# Refining an antibody against a Flavobacteriales nucleotidyltransferase

The target is a nucleotidyltransferase from Flavobacteriales (its residues carry no prefix): MELDIRYKQRFANYTKALEQLKKALYYFEENAKNEKNDFLEIIGISVIKSFEFSFELAWNLMKDYATYQGITNVAGSRDAIREAFAMGLINEKNQMIWREMIISRNQSSHTYNQSTATDILKKIKEDYLFAFQDFEEKMKPLSQ

The starting antibody Fv (heavy chain H:, light chain L:, each numbered sequentially): VH: QVQLVQSGAEVKKPGSSVKVSCKASGYNFLGYQIHWVRQAPGQGLEWMGWIFLVLGATQYNEKFKGRVTITADKSTSTAYMELSSLRSEDTAVYYCARGWSGFDYWGQGTTVTVSS VL: DIQMTQSPSSLSASVGDRVTITCKASQNIRRYLAWYQQKPGKAPKSLISSASTLQSGVPSRFSGSGSGTDFTLTISSLQPEDFATYFCQQSYSTPYTFGQGTKVEIK

Folding the sequences together gives this model.
């Protein structure tokens, strides 16, 4: 019943995507310690793809919630993030990080095997996962 | 025990090239960026570029674009930095370093002297 | 390019002194700041990553703080082995850049 509301269903999928991102990052870090691991390249790709998927779900969740609140002019990720910030769903400390993620998402899709993709891995670990988790915590009471 | 071991000192003439090696051990060579940093006598540190083999990626400091090439050999866990069209101001100690957010392990350094 | 400005450029201190070195970034680099120690003829040694994370094997008298543009390295009680040059470095965006260094000398 509660999962019939679009944004609540989107939130459930967002939570699952974050668990996958955390798992991929954990395995990447653990396997980077082991000289003999042949799967590190595949795990690295999984981290980036999990980031992309989590980001797409996040801004669509922002859009779905904005629509539920009666806000109708949300065309893409930039609009969705702006509205989520205005609604207090994005912590002020993360506003710059969310704006940067738009750029990183675009870069990861165009430059997958390029130098900018490698900086994205560092920023996923250091900033982006925490920004996703903070947003998840903001949405959790709204999605029950 | 992470180690980065670099090739030995080099004396070069202006206009030539130098290729410095950096052999990594004690970790998965693919899992970290390898950076190249140089230090001229009595000067600070200058970042030259990096390679990251998981993604097959390199990036260079624009100051050196066209003169620096960073490569690696997975089978020997060795990174290389080649600097071409050497000038006297390229005289420096050249370091390789492993890192993500900071450079946690450094090679011992390779002194490159460029003189006539 | 992001410029990293250290102060002071040098200082004299005695064993046991509290030493503070500052580093200022020309733009917001969040927590992408590392500190290194370098002794003459040696490679730099990592002390702090991510502004405040102490590296393995580094004595607890070293600490880092700050975020955004203003960062501090503190040595709570200077030891004889701490006389060296200290560098900050940003890894927020390329080219990665270093401060000019702070030389800590015996008084």
């Amino acid at each position: 019943m509660e999962l019939d509301i679009r944004y609540k269903q989107r939130f459930a999928n967002y939570t699952k995507a974050l668990e996958q991102l955390k798992k991929a990052l954990y395995y990447f870090e653990e396997n980077a310690k082991n000289e003999k691991n042949d799967f590190l390249e595949i795990i690295g790709i999984s981290v980036i793809k999990s980031f992309e998927f989590s980001f797409e779900l996040a801004w669509n969740l922002m859009k779905d919630y904005a629509t539920y609140q009666g806000i109708t002019n949300v065309a893409g990720s930039r609009d969705a993030i702006r509205e989520a910030f205005a609604m207090g769903l994005i912590n002020e400390k993360n506003q710059m990080i969310w704006r940067e993620m738009i750029i990183s998402r675009n870069q990861s899709s165009h430059t997958y095997n390029q130098s900018t993709a490698t900086d994205i891995l560092k920023k996923i670990k250091e900033d982006y996962l925490f920004a996703f988790q903070d947003f998840e915590e903001k949405m959790k009471p709204l999605s029950q | 025990q992470v180690q980065l071991v670099q090739s030995g000192a080099e004396v070069k003439k202006p206009g030539s090239s130098v290729k410095v090696s950096c052999k990594a051990s004690g970790y998965n060579f693919l899992g970290y960026q390898i950076h190249w940093v140089r230090q001229a006598p009595g000067q600070g540190l200058e970042w030259m570029g990096w390679i990251f083999l998981v993604l097959g990626a390199t990036q260079y400091n624009e100051k050196f674009k066209g003169r620096v090439t960073i490569t690696a050999d997975k089978s020997t866990s060795t990174a290389y930095m080649e600097l071409s069209s050497l000038r006297s101001e390229d005289t420096a100690v050249y370091y390789c370093a492993r890192g993500w957010s900071g450079f946690d392990y450094w090679g011992q350094g390779t002194t490159v002297t460029v003189s006539s | 390019d992001i410029q990293m400005t250290q102060s002071p450029s040098s200082l004299s201190a005695s064993v046991g002194d509290r030493v503070t070195i500052t580093c200022k970034a020309s733009q917001n680099i969040r927590r992408y700041l590392a500190w290194y120690q370098q002794k003459p003829g040696k490679a730099p040694k990592s002390l702090i990553s991510s502004a405040s994370t102490l590296q393995s094997g580094v004595p607890s008298r070293f600490s880092g703080s700050g975020s955004g543009t203003d960062f501090t390295l503190t040595i709570s009680s200077l030891q004889p082995e701490d006389f060296a040059t200290y560098f900050c470095q940003q890894s927020y965006s390329t080219p990665y850049t270093f401060g000019q260094g702070t030389k800590v000398e015996i008084k």

All structures and binding effects here are computed, not measured, and may be mistaken.

## Round 1: H:Ser101Thr

H:Ser101, in CDR-H3, hydrogen-bonds to the target's Glu126. What does threonine's extra methyl group do here?

Result: The variant is expected to be a stronger binder and becomes the working design. Threonine rests against Glu126, and H:Trp100 gains contact with Lys125. Snugger local packing may explain the gain in this setting.

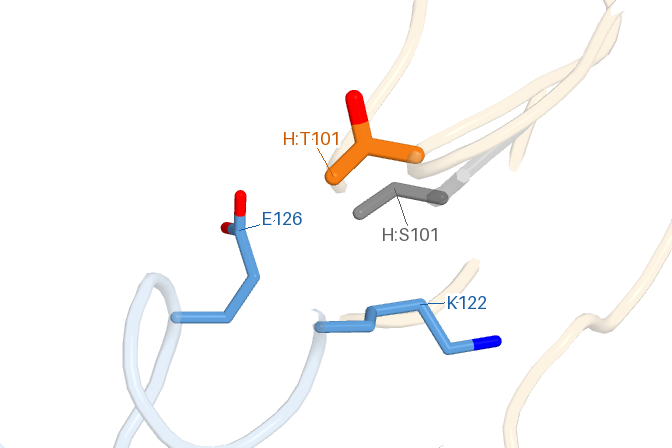
H:Ser101Thr beside Lys122 and Glu126, with the old side chain gray, the new one orange and target residues blue. These views use one predicted model apiece and draw its polar contacts as dashes; the text counts only contacts that most of the models share.

## Round 2: L:Tyr32Asp

L:Tyr32, in CDR-L1, lies against Lys122, Lys123, Glu126 and Asp127, and hydrogen-bonds to Asp127. How does aspartate fare among these mixed charges?

Result: A much weaker binder is expected, and the tyrosine stays. No reliable model of the complex emerges, but aspartate probably gives up the ring's broad packing while repelling Glu126 and Asp127.

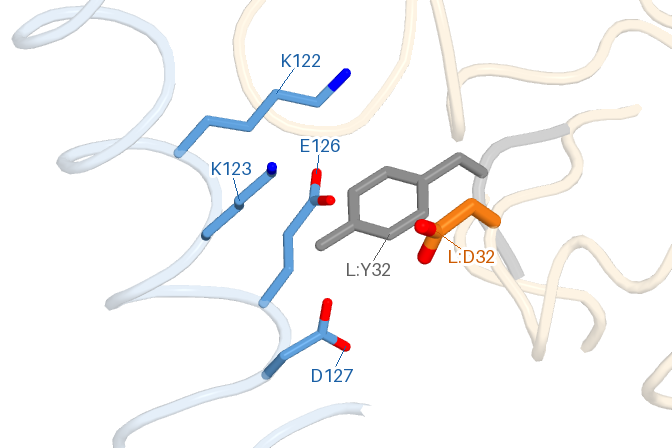
L:Tyr32Asp with target residues Lys122, Lys123, Glu126 and Asp127.

## Round 3: H:Thr58Phe

H:Thr58, in CDR-H2, makes no consistent contact with the target. What happens with a large aromatic ring in its place?

Result: Predicted binding is about the same, so the replacement is not kept. Phenylalanine reaches Gln114 and H:Leu55 picks up Leu121, but these added contacts apparently contribute little.

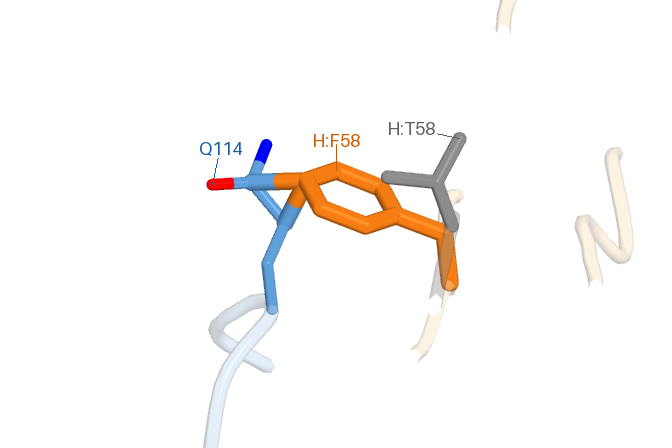
H:Thr58Phe near the target's Gln114.

## Round 4: H:Trp50Lys

H:Trp50, in CDR-H2, sits against Thr118. What follows from exchanging its rigid rings for a flexible, positively charged lysine?

Result: This is expected to be a far weaker binder, and tryptophan is retained. The antibody cannot be placed on the target with confidence. Lysine likely leaves a gap and brings a charge into a partly buried spot.

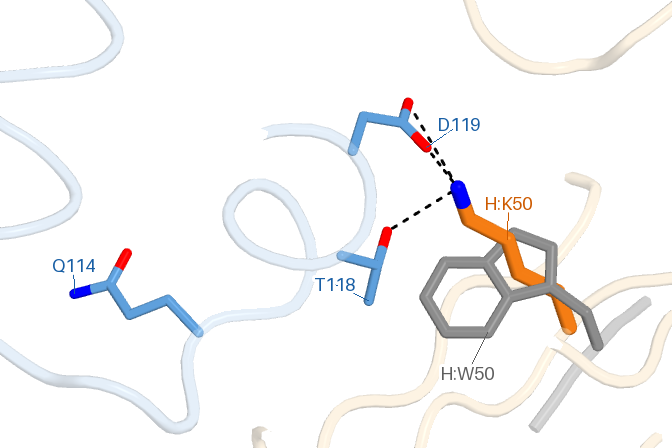
H:Trp50Lys with target residues Gln114, Thr118 and Asp119.

## Round 5: H:Leu55Phe

H:Leu55, in CDR-H2, touches Ile48 and Thr118, both on target helices. Phenylalanine is also hydrophobic, but larger and flat. Does the shape matter?

Result: The prediction is a much stronger binder, and the replacement joins the working design. The ring keeps both contacts and adds Gly44, Gln114, Ala117 and Leu121, suggesting that it fills the space between the helices more completely. Other contacts shift too: H:Phe52 gains Phe28, while H:Trp100 trades Phe28 and Lys125 for Thr118.

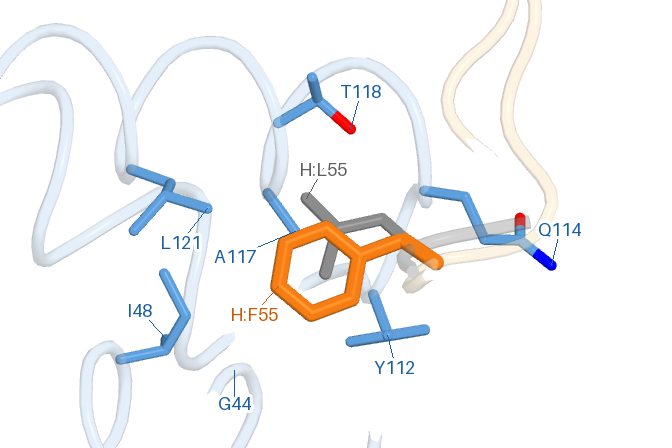
H:Leu55Phe among the target's Gly44, Ile48, Gln114, Ala117, Thr118 and Leu121.

## Round 6: H:Val54His

Next door, H:Val54 contacts the hydrophobic Phe28 and Leu40. How does the site respond to a bigger ring that can form hydrogen bonds?

Result: The variant is expected to be a weaker binder and is set aside. Histidine hydrogen-bonds to the backbone of Leu40 and Glu41 and touches Gly44. However, it leaves Phe28, and H:Asn28 loses its bond to the Asn31 backbone. The new bonds may not repay the cost of burying a larger polar group.

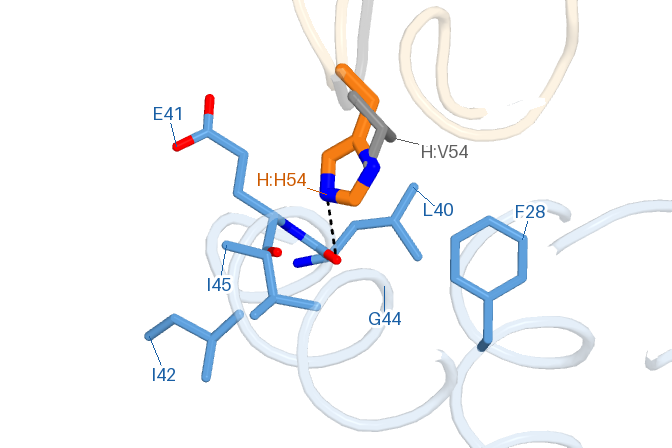
H:Val54His with the target's Phe28, Leu40, Glu41 and Gly44.

## Round 7: H:Ala57Leu

The methyl group of H:Ala57, in CDR-H2, meets Gln114 and Ser115. What does a longer hydrophobic side chain do there?

Result: Binding is predicted to be far weaker, so alanine remains. The model settles on no dependable bound arrangement. Plausibly, the loop lies too close to the target helix to admit leucine.

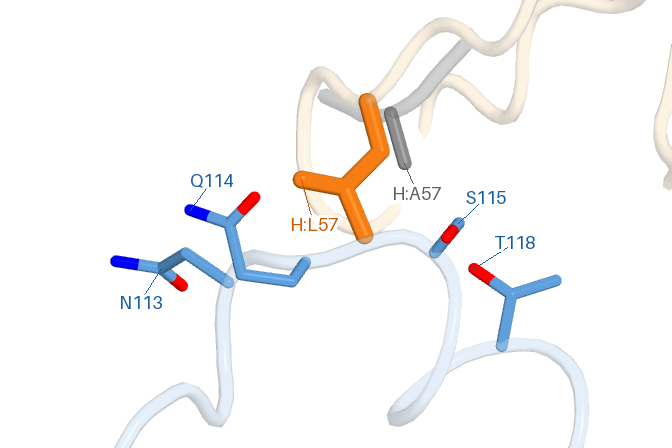
H:Ala57Leu beside the target's Asn113, Gln114, Ser115 and Thr118.

## Round 8: H:Val54Gly

H:Val54 still leans on Phe28 and Leu40. What if its side chain is removed altogether?

Result: Expected binding is essentially unchanged, and the working design keeps valine. Glycine only grazes Leu40 and Glu41, and some CDR-H1 hydrogen bonds shift or disappear. H:Phe55 gains Phe28 and Glu41, which may compensate.

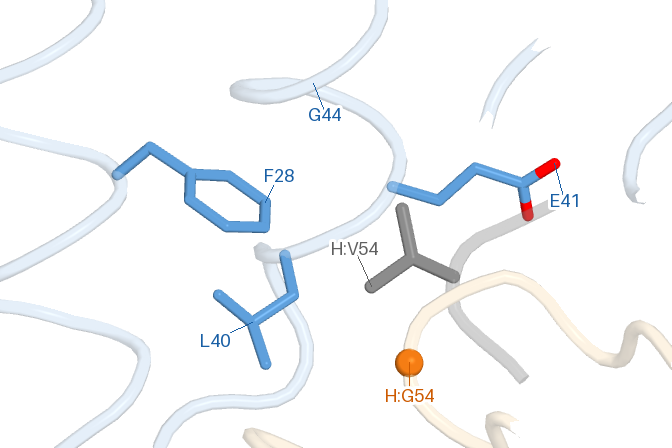
H:Val54Gly with the target's Phe28, Leu40, Glu41 and Gly44.

## Round 9: H:Val54Asp

Aspartate is close to valine in size but negatively charged. How does it fare where H:Val54 meets Phe28 and Leu40?

Result: A far weaker binder is expected, and the replacement is dropped. There is no trustworthy complex to inspect, but a carboxylate probably suits neither the hydrophobic patch nor nearby Glu41. Judging from glycine and histidine, an empty space here costs less than a polar occupant.

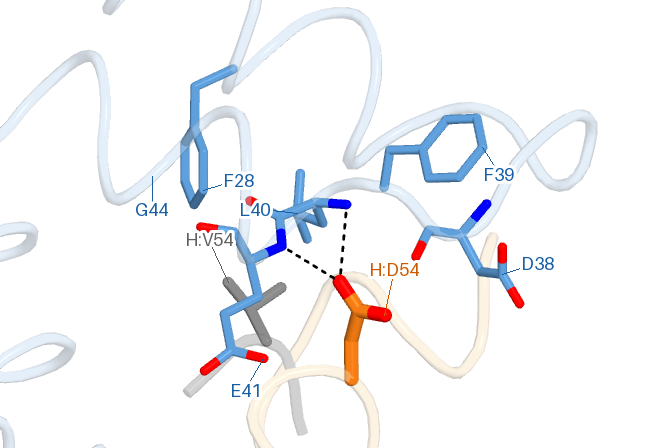
H:Val54Asp near the target's Phe28, Asp38, Leu40 and Glu41.

## Round 10: H:Thr101Ser

In the working design, H:Thr101 now touches Lys122 and Glu126 and hydrogen-bonds to the latter. What does a return to serine do?

Result: The two are expected to bind about equally, and threonine stays. Serine keeps both the bond and the packing with Glu126, while the H:Trp100 backbone gains a bond to Lys122. The methyl group's earlier advantage seems to depend on its surroundings, which now include H:Phe55.

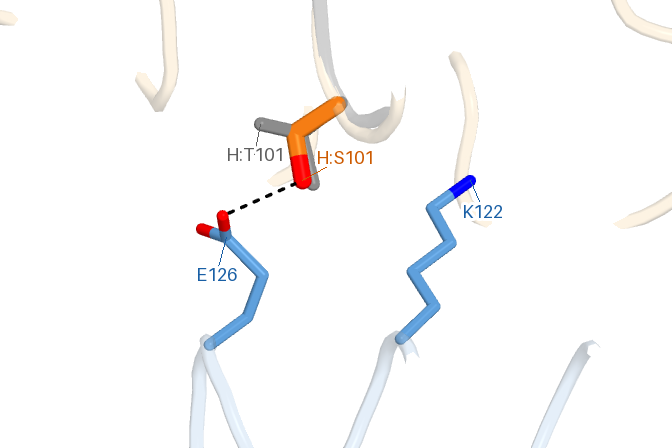
H:Thr101Ser beside the target's Lys122 and Glu126.

## Round 11: H:Ala57Pro

H:Ala57 rests on Gln114 and Ser115. Proline is more compact than leucine and restricts the backbone. How does it do here?

Result: It is expected to make a much weaker binder and is not adopted. Proline holds the same contacts, and the H:Phe55 backbone even gains a bond to Gln114, though H:Phe52 loses Phe28. The contacts hardly explain so large a drop; strain in the loop might.

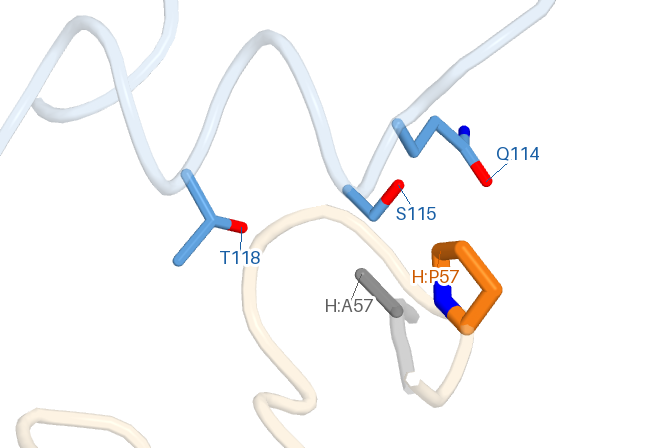
H:Ala57Pro with the target's Gln114, Ser115 and Thr118.

## Round 12: H:Phe55Ile

H:Phe55 spans Gly44, Ile48, Gln114, Ala117, Thr118 and Leu121. What changes with isoleucine, a branched aliphatic residue?

Result: The model predicts a far weaker binder, so phenylalanine keeps its place. Isoleucine retains only Gln114 and Ala117 and no longer bridges the helices. Together with leucine, it suggests that this site rewards the ring's reach and shape beyond hydrophobicity alone.

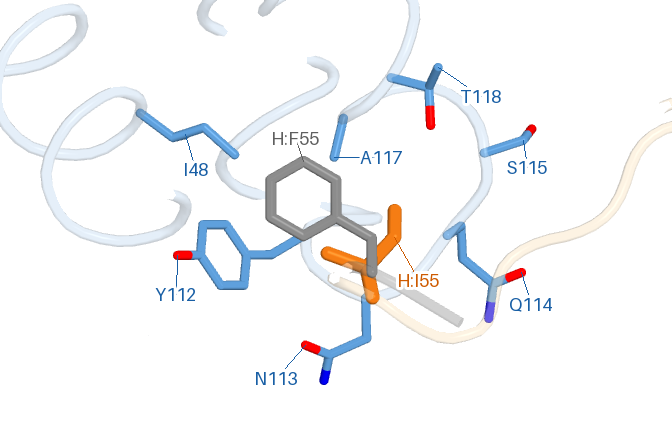
H:Phe55Ile among the target's Ile48, Gln114, Ala117 and Thr118.

## Round 13: H:Gln33Pro

H:Gln33, in CDR-H1, touches Thr118. What happens when this long polar residue gives way to proline?

Result: The variant is expected to be a stronger binder and becomes the working design. Proline makes no lasting target contact, but H:Leu30 gains Leu40, H:Trp100 regains Phe28, and L:Tyr32 regains Lys123. The benefit is probably indirect, perhaps through a loop shape that seats other residues better.

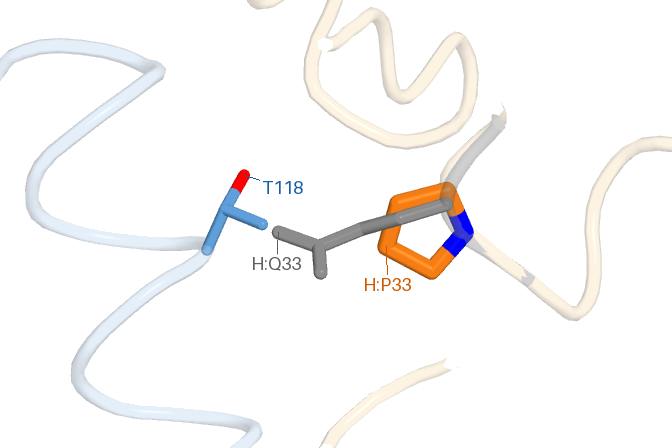
H:Gln33Pro near the target's Thr118.

## Round 14: H:Leu53Pro

H:Leu53, in CDR-H2, only brushes Glu41. What does proline do at a position with so little contact?

Result: Much weaker binding is predicted, and leucine is kept. Proline has no consistent target contact. H:Lys74 loses its salt bridge to Glu41, H:Leu30 leaves Leu40, and H:Trp100 leaves Phe28. Such scattered losses suggest that an altered backbone shifts how the heavy chain sits.

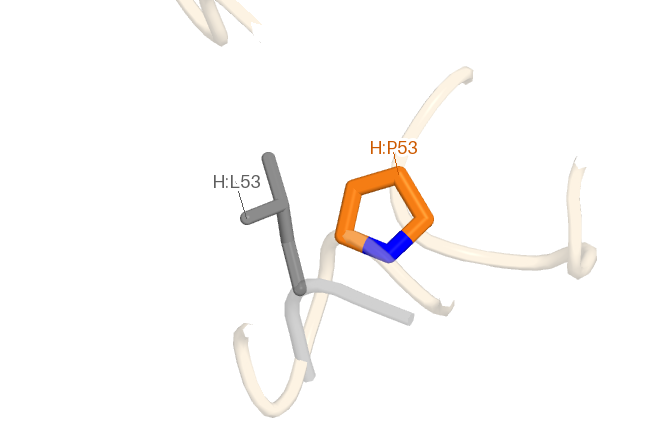
H:Leu53Pro, with no target residue close enough to be drawn.

## Round 15: L:Tyr92Asp

L:Tyr92, in CDR-L3, hydrogen-bonds to Glu100 and lies along Lys123. How does a negative charge fare between an acid and a base?

Result: This variant is expected to be a weaker binder and is not carried forward. Aspartate makes only glancing contact with Asp119, Lys122 and Lys123, and L:Arg30 loses Ile97. It seems too short to replace the ring's packing or pair well with the lysines.

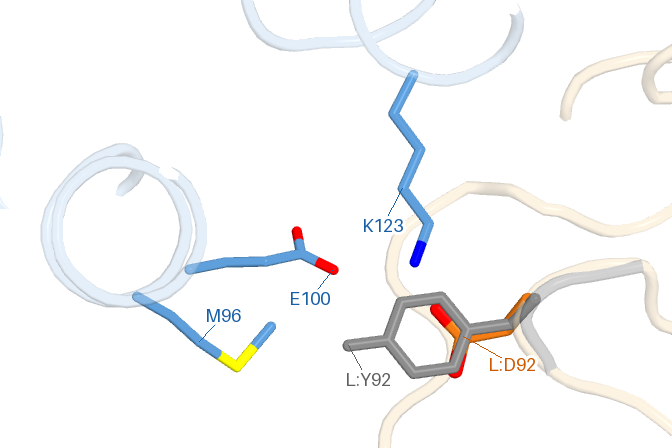
L:Tyr92Asp with the target's Met96, Glu100 and Lys123.

## Round 16: L:Arg30Asp

L:Arg30, in CDR-L1, contacts Met96 and Ile97 and forms salt bridges with Glu100 and Asp127, but also sits near the positive Lys123. What does reversing its charge do?

Result: A weaker binder is expected, so arginine stays. Aspartate loses the packing and both salt bridges, and faces a like charge in Asp127. L:Arg31 forms a bridge to Asp127 instead, which may soften the loss.

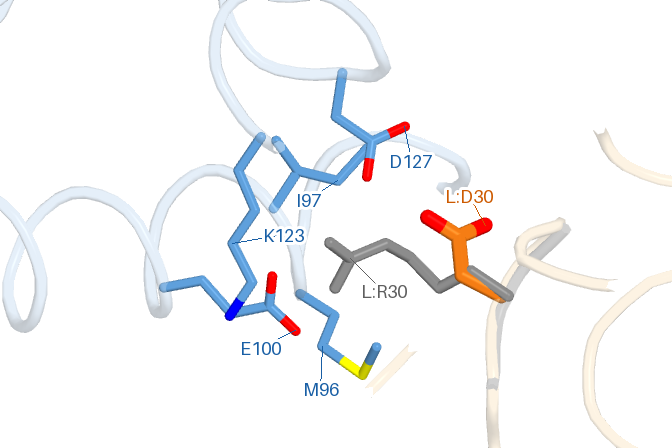
L:Arg30Asp with the target's Met96, Ile97, Glu100, Lys123 and Asp127.

## What this target wants from a binder

The best design carries H:Gln33Pro + H:Leu55Phe + H:Ser101Thr. Its interface is modelled with confidence, and it is expected to be a much stronger binder than the starting antibody.

Its sequence: VH: QVQLVQSGAEVKKPGSSVKVSCKASGYNFLGYPIHWVRQAPGQGLEWMGWIFLVFGATQYNEKFKGRVTITADKSTSTAYMELSSLRSEDTAVYYCARGWTGFDYWGQGTTVTVSS VL: DIQMTQSPSSLSASVGDRVTITCKASQNIRRYLAWYQQKPGKAPKSLISSASTLQSGVPSRFSGSGSGTDFTLTISSLQPEDFATYFCQQSYSTPYTFGQGTKVEIK

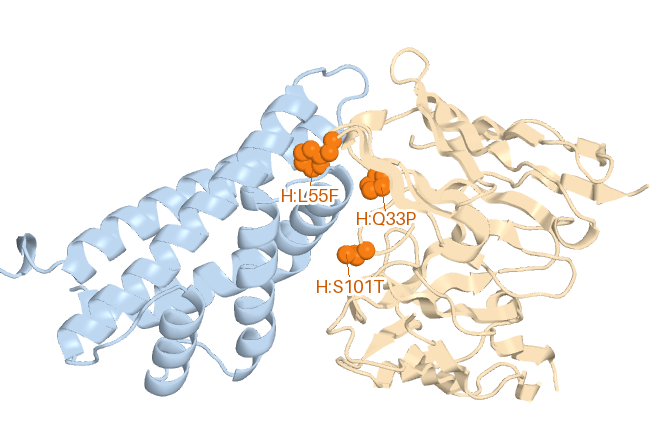
The final complex, with the target pale blue, the binder pale orange and side chains that differ from the start as orange spheres.

On the heavy chain, the predictions favor aromatic packing around the target's Thr118 and Leu121. Phenylalanine at H:55 bridges to Gly44 and Ile48, and tryptophan is much preferred to lysine at H:50. H:Phe52 and H:Trp100 share this surface, though neither is varied here. Around them, the predictions favor a small alanine at H:57, valine or glycine at H:54, proline at H:33, and threonine or serine at H:101 to bond with Glu126.

On the light chain, they favor tyrosines at L:32 and L:92, which lie along target lysines and hydrogen-bond to acids, and arginine at L:30 to pair with Glu100 and Asp127.

They argue against aspartate at those light-chain positions, histidine or aspartate at H:54, smaller aliphatic residues at H:55, extra bulk at H:57, and proline at H:53 or H:57.